Designing a minibinder for a Fusarium A/B barrel protein

The target is a stress-response A/B barrel domain-containing protein from Fusarium, possibly just one domain of it. Its binding site combines a helical surface rich in charged side chains with neighbouring strands and a loop that offer hydrophobic ones.

Target sequence: MANRIHRITMFKMPSKDDQAVLLEQYNKLSANQQKDGKPYILSMVVGAADEDARSQGYHFVSKTEFASMEDMKYYDDECKAHNDLKTAVKTLGVQGVLTIYFKPQAIGGVDNA

Starting binder, 78 residues: QTVPEQYVESLHRFARVMRAEEESSDPELKERLEEEMRRLRRRIHALAEEMSPEEALRALEEASRAHGGNGLKIMFLV

Backbone model:
């Protein structure tokens, strides 16, 4: 938990139809992701952004968690399921992408107390 | 060649291989091109680690524009 790599990818994608396709692609990613025959993505939460001026034009977000930098590099470099998602996304109306990753430095909330 | 020059060259090569893979209908050729893309992706990520993030992103955006569309940006930012 505390040593996980957290990753956020956000998309500028105005088309609701494209957002629905992207959600389907993330469902396929969740079902097919594997490293050495086993699932390795520890958590995946994905959704369309609700309307808010602070979103600055971002319409869709995914958050993934990995056990290590090695697993996140595998996700970047080797994961077939992730490559399939990227290939499908090339056909969608993406106007911007932001990706960040981090290790937790503070953990809180009533569920983590 | 400097690290930034190697990075840019590798991005252009990746884009050409990606286009060739998209245009091929030969399964054996597509598999070889996908293997080359994986090799180039590993190299590109390794080179980017030796560069400032701002320089790497600028070069990625320029390469993506040079090949049309957002293909490279998607492959390397998603």
């Amino acid at each position: 938990m505390a040593n996980r790599i957290h990753r956020i990818t956000m998309f500028k994608m105005p088309s609701k139809d494209d957002q629905a396709v992207l959600l389907e692609q993330y469902n396929k990613l969740s079902a097919n992701q594997q490293k050495d025959g086993k699932p390795y993505i520890l958590s995946m939460v994905v959704g369309a952004a609700d309307e808010d001026a602070r979103s600055q034009g971002y319409h869709f977000v995914s958050k993934t968690e990995f056990a290590s930098m090695e697993d996140m590099k595998y996700y970047d470099d080797e994961c077939k399921a992730h490559n399939d998602l990227k290939t499908a996304v090339k056909t969608l109306g993406v106007q911007g992408v932001l990706t960040i990753y981090f290790k937790p430095q503070a953990i809180g909330g009533v569920d983590n107390a | 060649q400097t690290v930034p020059e190697q990075y840019v060259e590798s991005l252009h090569r990746f884009a050409r291989v990606m286009r060739a893979e998209e245009e091929s209908s030969d399964p054996e050729l597509k598999e070889r091109l996908e293997e080359e893309m994986r090799r180039l992706r590993r190299r590109i990520h390794a080179l980017a680690e030796e560069m400032s993030p701002e320089e790497a992103l600028r070069a990625l955006e320029e390469a993506s524009r040079a090949h049309g569309g957002n293909g490279l940006k998607i492959m390397f930012l998603v």

All structures and binding effects here are computed, and none is measured. Each design mutates the parent sequence, meaning the best so far, and is compared with it. Mutations come in groups, so their individual effects can only be inferred. Residues belong to the binder unless marked as the target's.

1. The first design carries M18D, E50R and N70I. M18 in helix 1 rests against target K90, loop residue N70 hydrogen-bonds to the backbone of target V94, and E50 has no steady contact. Binding is predicted to hold, and the parent stays. D18 forms a salt bridge with target K90, while I70 trades the hydrogen bond for packing against target V94 and Q95. Gains and losses may cancel.

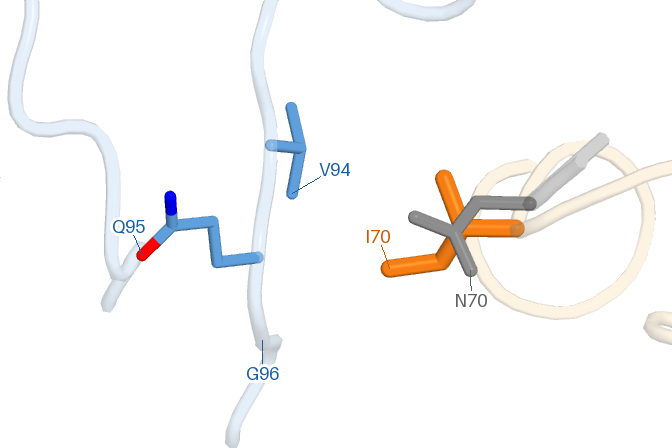
N70I beside target V94, Q95 and G96, with the old side chain gray, the new one orange and target residues blue. Only one of the repeated predictions is pictured each time, with dashes for its possible hydrogen bonds; some don't hold up in repeat predictions, and the text doesn't count them.

2. Next come E22Y, R41Y and N70F. E22 pairs with target K90, and N70 bonds to the target backbone. R41 in helix 2 hydrogen-bonds to target D77 and N83 but lies near the like charge of target K86. The computed result is much weaker binding. Y22 only grazes target T91, and F70 moves against that same residue. Y41 finds hydrogen bonds to target D76 and K86, but H45 loses its hold on target D76 and D77. The lost salt bridge and a crowded helix 2 are plausible causes.

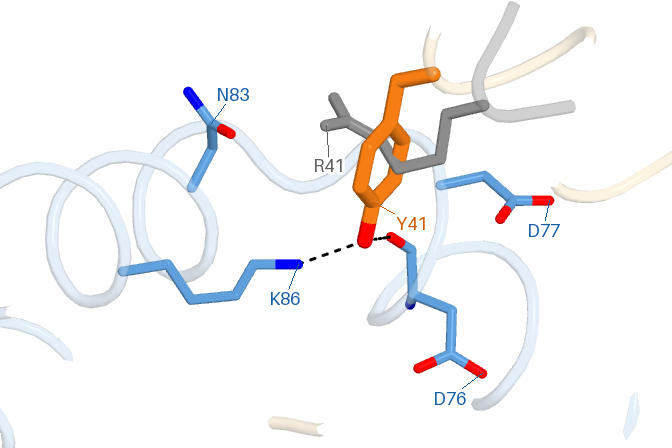
R41Y with target D76, D77, N83 and K86.

3. This design combines L11A, L33Y and R41S. Only R41 touches the target, around D77 and N83. With these mutations, the binder is predicted to grip better, and all three enter the parent sequence. S41 hydrogen-bonds to target D77, and R38 now lies against target E78. Serine probably satisfies the aspartate without putting positive charge near target K86, though A11 and Y33 could help indirectly.

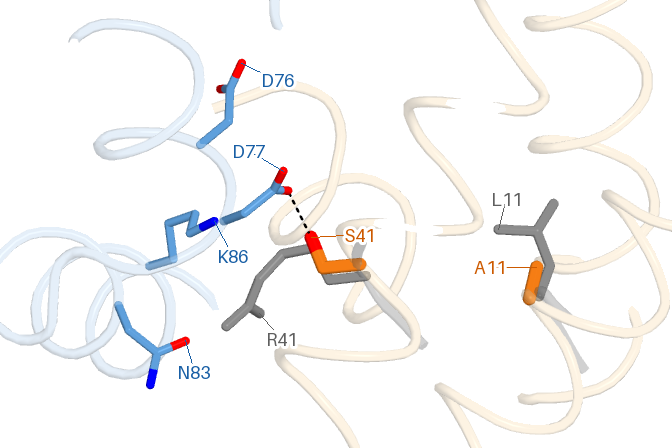
R41S and L11A, with target D76, D77, N83 and K86.

4. The mutations are R42K, E49L and G71M. In helix 2, R42 forms a salt bridge with target E78, and E49 does so with target K73; G71 in helix 4 brushes target K90. This variant is predicted to bind worse and is dropped. K42 preserves its bridge and M71 leans on target K90, but L49 makes no steady contact. Losing that charge pair may matter, as may replacing a compact glycine.

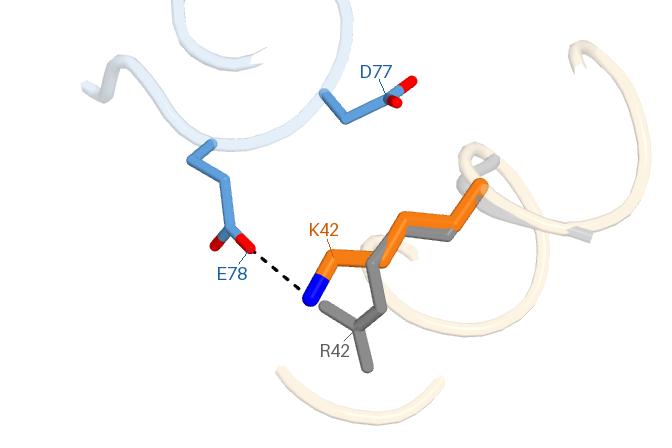
R42K with target D77 and E78.

5. Here P27R and E28R alter positions without target contacts, and S41M replaces the serine bonded to target D77. Following these mutations, the modelled complex is far less stable. M41 only skims target D76, D77 and K86. Methionine cannot replace the hydroxyl's hydrogen bond and likely suits this charged patch poorly. The new arginines might also disturb the start of helix 2.

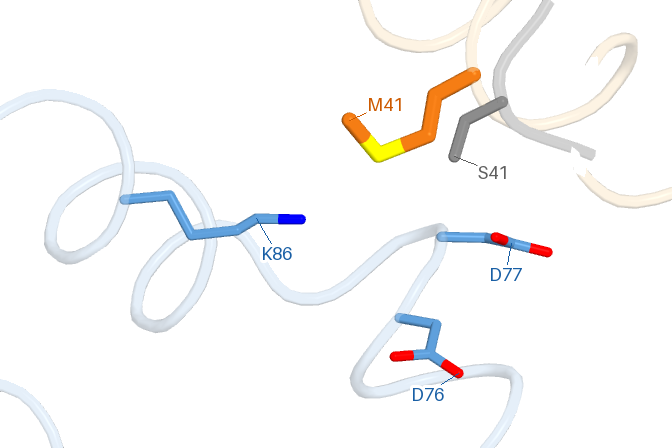
S41M with target D76, D77 and K86.

6. E21S in helix 1 and A59L in helix 3 both change residues with no steady target contact. Predicted binding improves, and both are carried forward. Neither new residue reaches the target. Elsewhere, S41 settles against target D77, while the bridge from E49 to target K73 disappears. These contacts do not readily explain the gain.

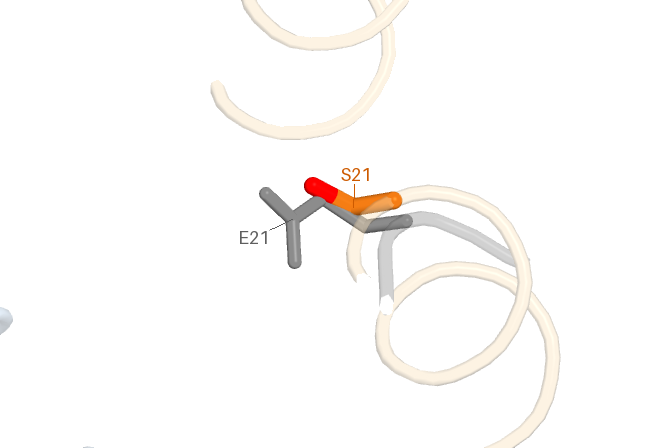
E21S, with no target residue close enough to be drawn.

7. This design makes V17A, A46G and N70I. Of the old residues, only N70 engages the target, through the backbone of V94. The calculation gives weaker binding. I70 touches target V94 without the hydrogen bond. Since N70I also appears in design 1, where predicted binding holds, it need not be the main cause; glycine at 46 may loosen helix 2.

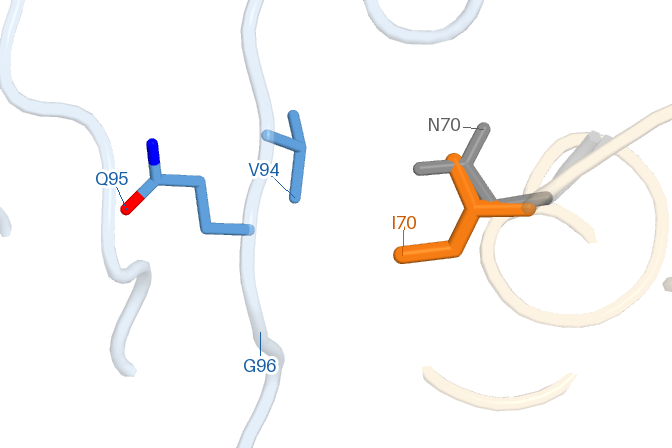
N70I with target V94, Q95 and G96.

8. M18D returns, now with M37K and K73L. M18 rests against target K90, whereas M37 and the binder's K73 have no steady partner. With this set, the binder is expected to grip better, and it becomes the parent. D18 forms a salt bridge with target K90, and both K37 and E34 now hydrogen-bond to target N83. L73 makes no steady contact. The added polar pairing is a likely reason, although M18D brings no net gain in design 1.

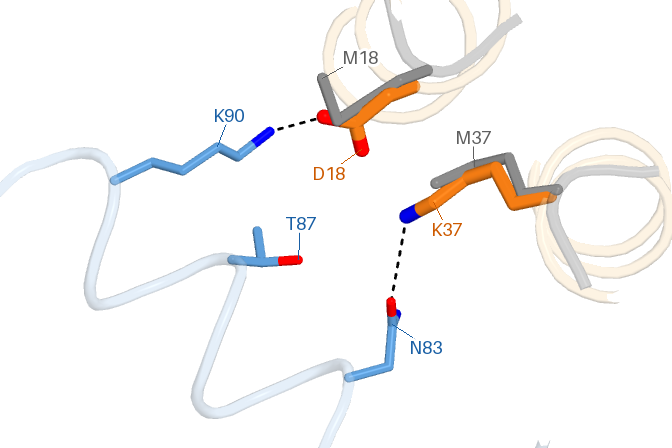
M18D and M37K with target N83, T87 and K90.

9. The mutations are S41A, L77I and V78E. S41 bonds to target D77. L77 lies against target V97, with a backbone hydrogen bond to target T99. The terminal V78 nestles against target F11, K86 and V97 while its backbone bonds to target R7 and H82. The variant is discarded, as its predicted binding is far worse. No reliable bound arrangement emerges, so new contacts cannot be assigned. Putting a charged glutamate in a largely hydrophobic pocket is a likely problem, and alanine also lacks serine's hydroxyl.

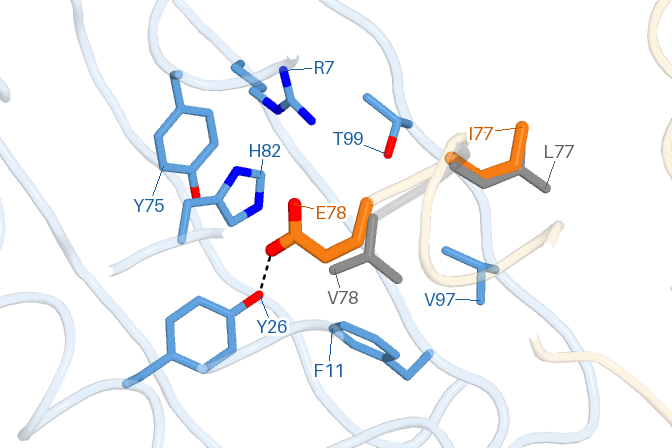
V78E and L77I with target R7, F11, H82, V97 and T99.

10. K37M and S41R restore starting residues, alongside M75Q. K37 bonds to target N83 and S41 to target D77; M75 lies across target K86 and K90, with a backbone bond to the former. After these changes, the complex is predicted to be less stable. R41 reaches target N83 but again approaches target K86, and positions 34 and 37 lose their hydrogen bonds. Q75 keeps the packing without the backbone bond. Arginine seems a poor exchange for the shared hold on target N83.

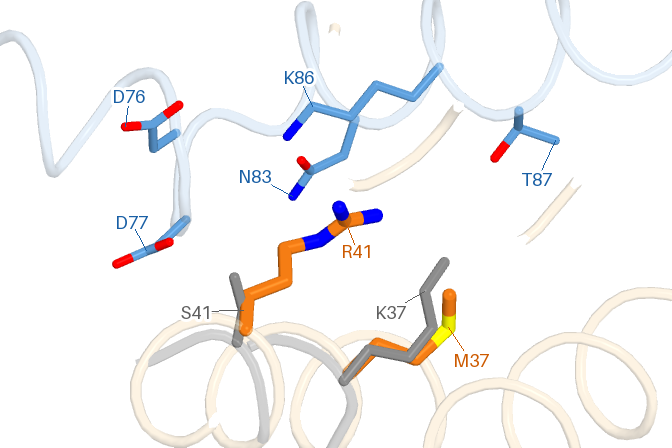
S41R and K37M with target D76, D77, N83, K86 and T87.

11. Now come D18W, E34S and V78Y. D18 pairs with target K90, E34 bonds to target N83, and V78 occupies the pocket at target F11. Binding is predicted to worsen greatly. W18 contacts target T87 and K90 without a salt bridge, and S34 loses contact. Y78 spreads to target T9, L85 and V89 but gives up the backbone bond to target H82. Extra hydrophobic surface apparently fails to repay the lost polar interactions.

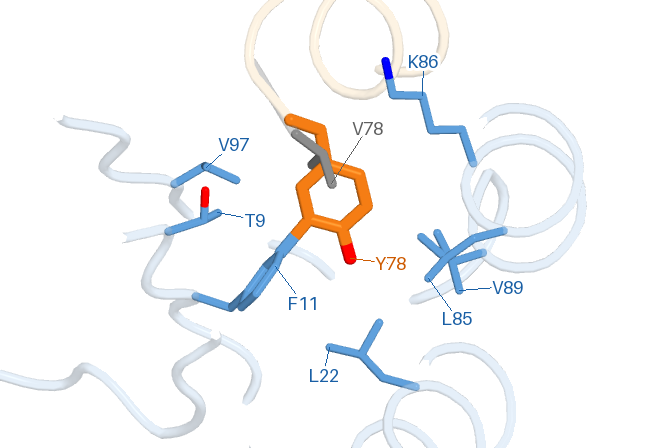
V78Y with target T9, F11, L85, K86, V89 and V97.

12. This design has E34F, R42E and L77Y. E34 bonds to target N83, R42 pairs with target E78, and L77 covers target V97. Computed binding is weaker. Y77 keeps leucine's contacts, and F34 swaps a hydrogen bond for packing against target E78, K80 and N83. E42 loses the salt bridge and scarcely reaches target D77. Reversing the charge opposite an acidic patch is the likeliest cost.

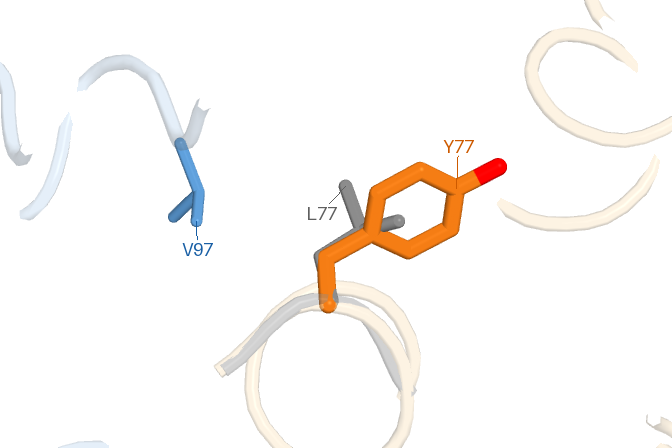
L77Y with target V97.

13. The mutations are E22D, R38Y and I74Y. E22 pairs with target K90, R38 touches target E78, and I74 in helix 4 sits among target V89, K90 and V94. With them, the modelled binder grips far worse. D22 keeps the bridge, and Y38 touches target E78 and N83. Y74 leaves target V89 and K90 for Q95, G96 and V97, while K37, R42 and N70 lose their polar links. The larger rings may push the binder out of position.

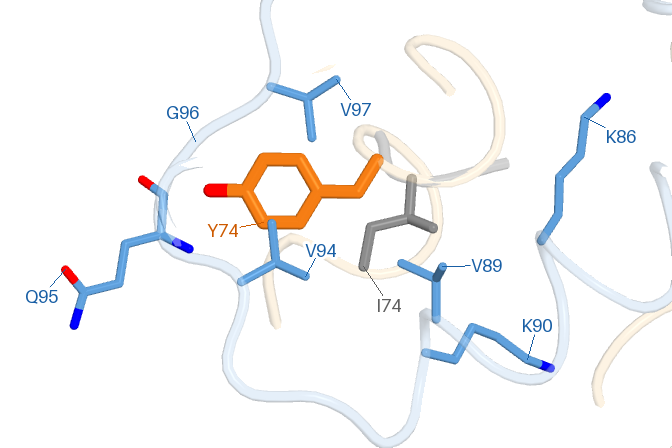
I74Y with target V89, K90, V94, Q95, G96 and V97.

14. Here the set is E22A, E34V and I74K. E22 and E34 engage target K90 and N83 respectively, and I74 lies between target V89 and V94. This variant is set aside, with much poorer predicted binding. A22 and V34 lose contact. K74 retains the packing and bonds to the backbone of target V89, K90 and L92, but M75 loses its bond to target K86. Removing an acid while adding a lysine near target K90 probably spoils the charge balance.

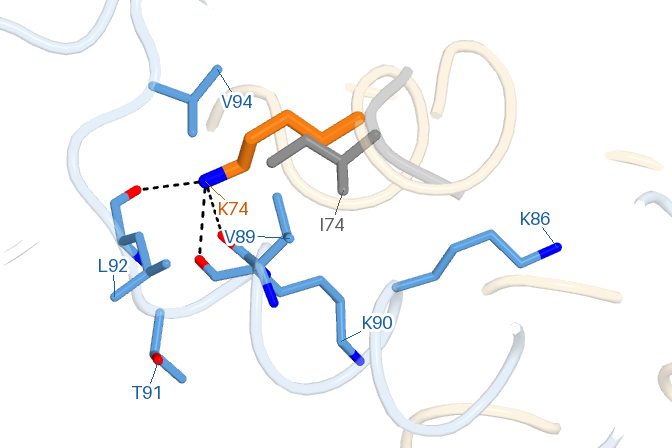
I74K with target K86, V89, K90, L92 and V94.

15. This design combines D18E, K37Q and S41R, whose old residues engage target K90, N83 and D77 respectively. The resulting complex is computed to be far less stable. E18 preserves the salt bridge, but Q37 and E34 no longer bond to target N83. R41 bonds to target D77 and N83, again near K86. The echo of design 10 suggests that serine at 41 with lysine at 37 is the better combination.

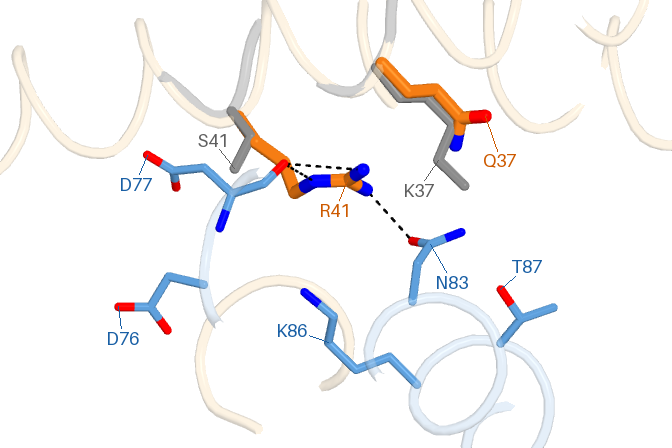
S41R and K37Q with target D76, D77, N83, K86 and T87.

16. The mutations are E34V, S41D and M75I. E34 bonds to target N83, S41 bonds to target D77, and M75 spans target K86 and K90. Predicted binding worsens sharply. D41 sets a negative charge beside target D77, and both V34 and K37 lack a bond to target N83. I75 keeps its backbone bond but no longer packs against target K86. Repulsion between the aspartates probably compounds these losses.

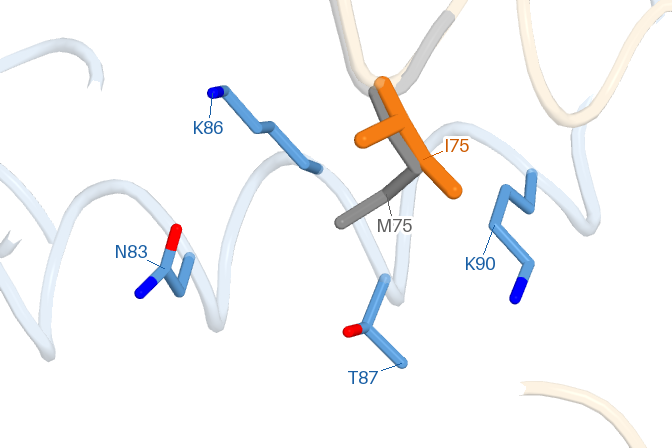
M75I with target N83, K86, T87 and K90.

The best overall is design 8, predicted to bind far better than the starting binder, with a confidently modelled interface. It carries L11A, M18D, E21S, L33Y, M37K, R41S, A59L and K73L.

Final sequence: QTVPEQYVESAHRFARVDRASEESSDPELKERYEEEKRRLSRRIHALAEEMSPEEALRLLEEASRAHGGNGLLIMFLV

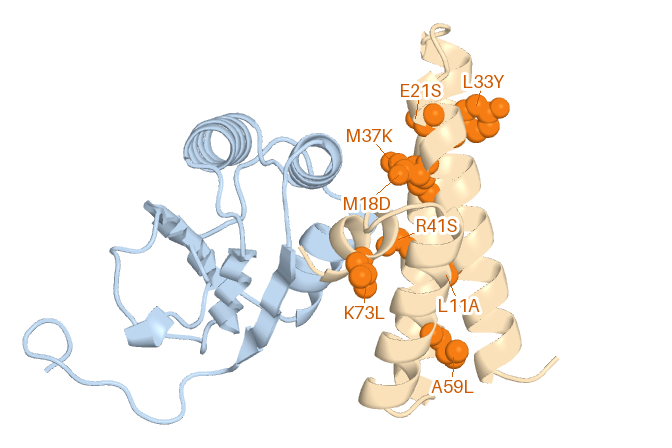
The whole final complex, with the target pale blue, the binder pale orange and side chains that differ from the start as orange spheres.

The predictions favor matched polar groups along the target's helical surface. Acids at 18 and 22 pair with target K90, and E34 and K37 share target N83. Position 41 appears to want a small, neutral hydrogen-bond donor for target D77, supported by H45. R42 supplies positive charge for target E78, and E49 pairs with target K73, though not in every model.

At the binder's C-terminal end, the predictions favor keeping the moderately sized hydrophobic residues I74, M75, L77 and V78, which cover target F11, V89, V94, V97 and the lysine side chains of K86 and K90. Their backbone bonds to target R7, H82, K86 and T99 appear worth preserving. With the caution that no mutation is tested alone, the predictions argue against bulk or charge at 41, aromatic or charged residues at 74 and 78, an acid at 42, and giving up the polar links to target N83 and K90.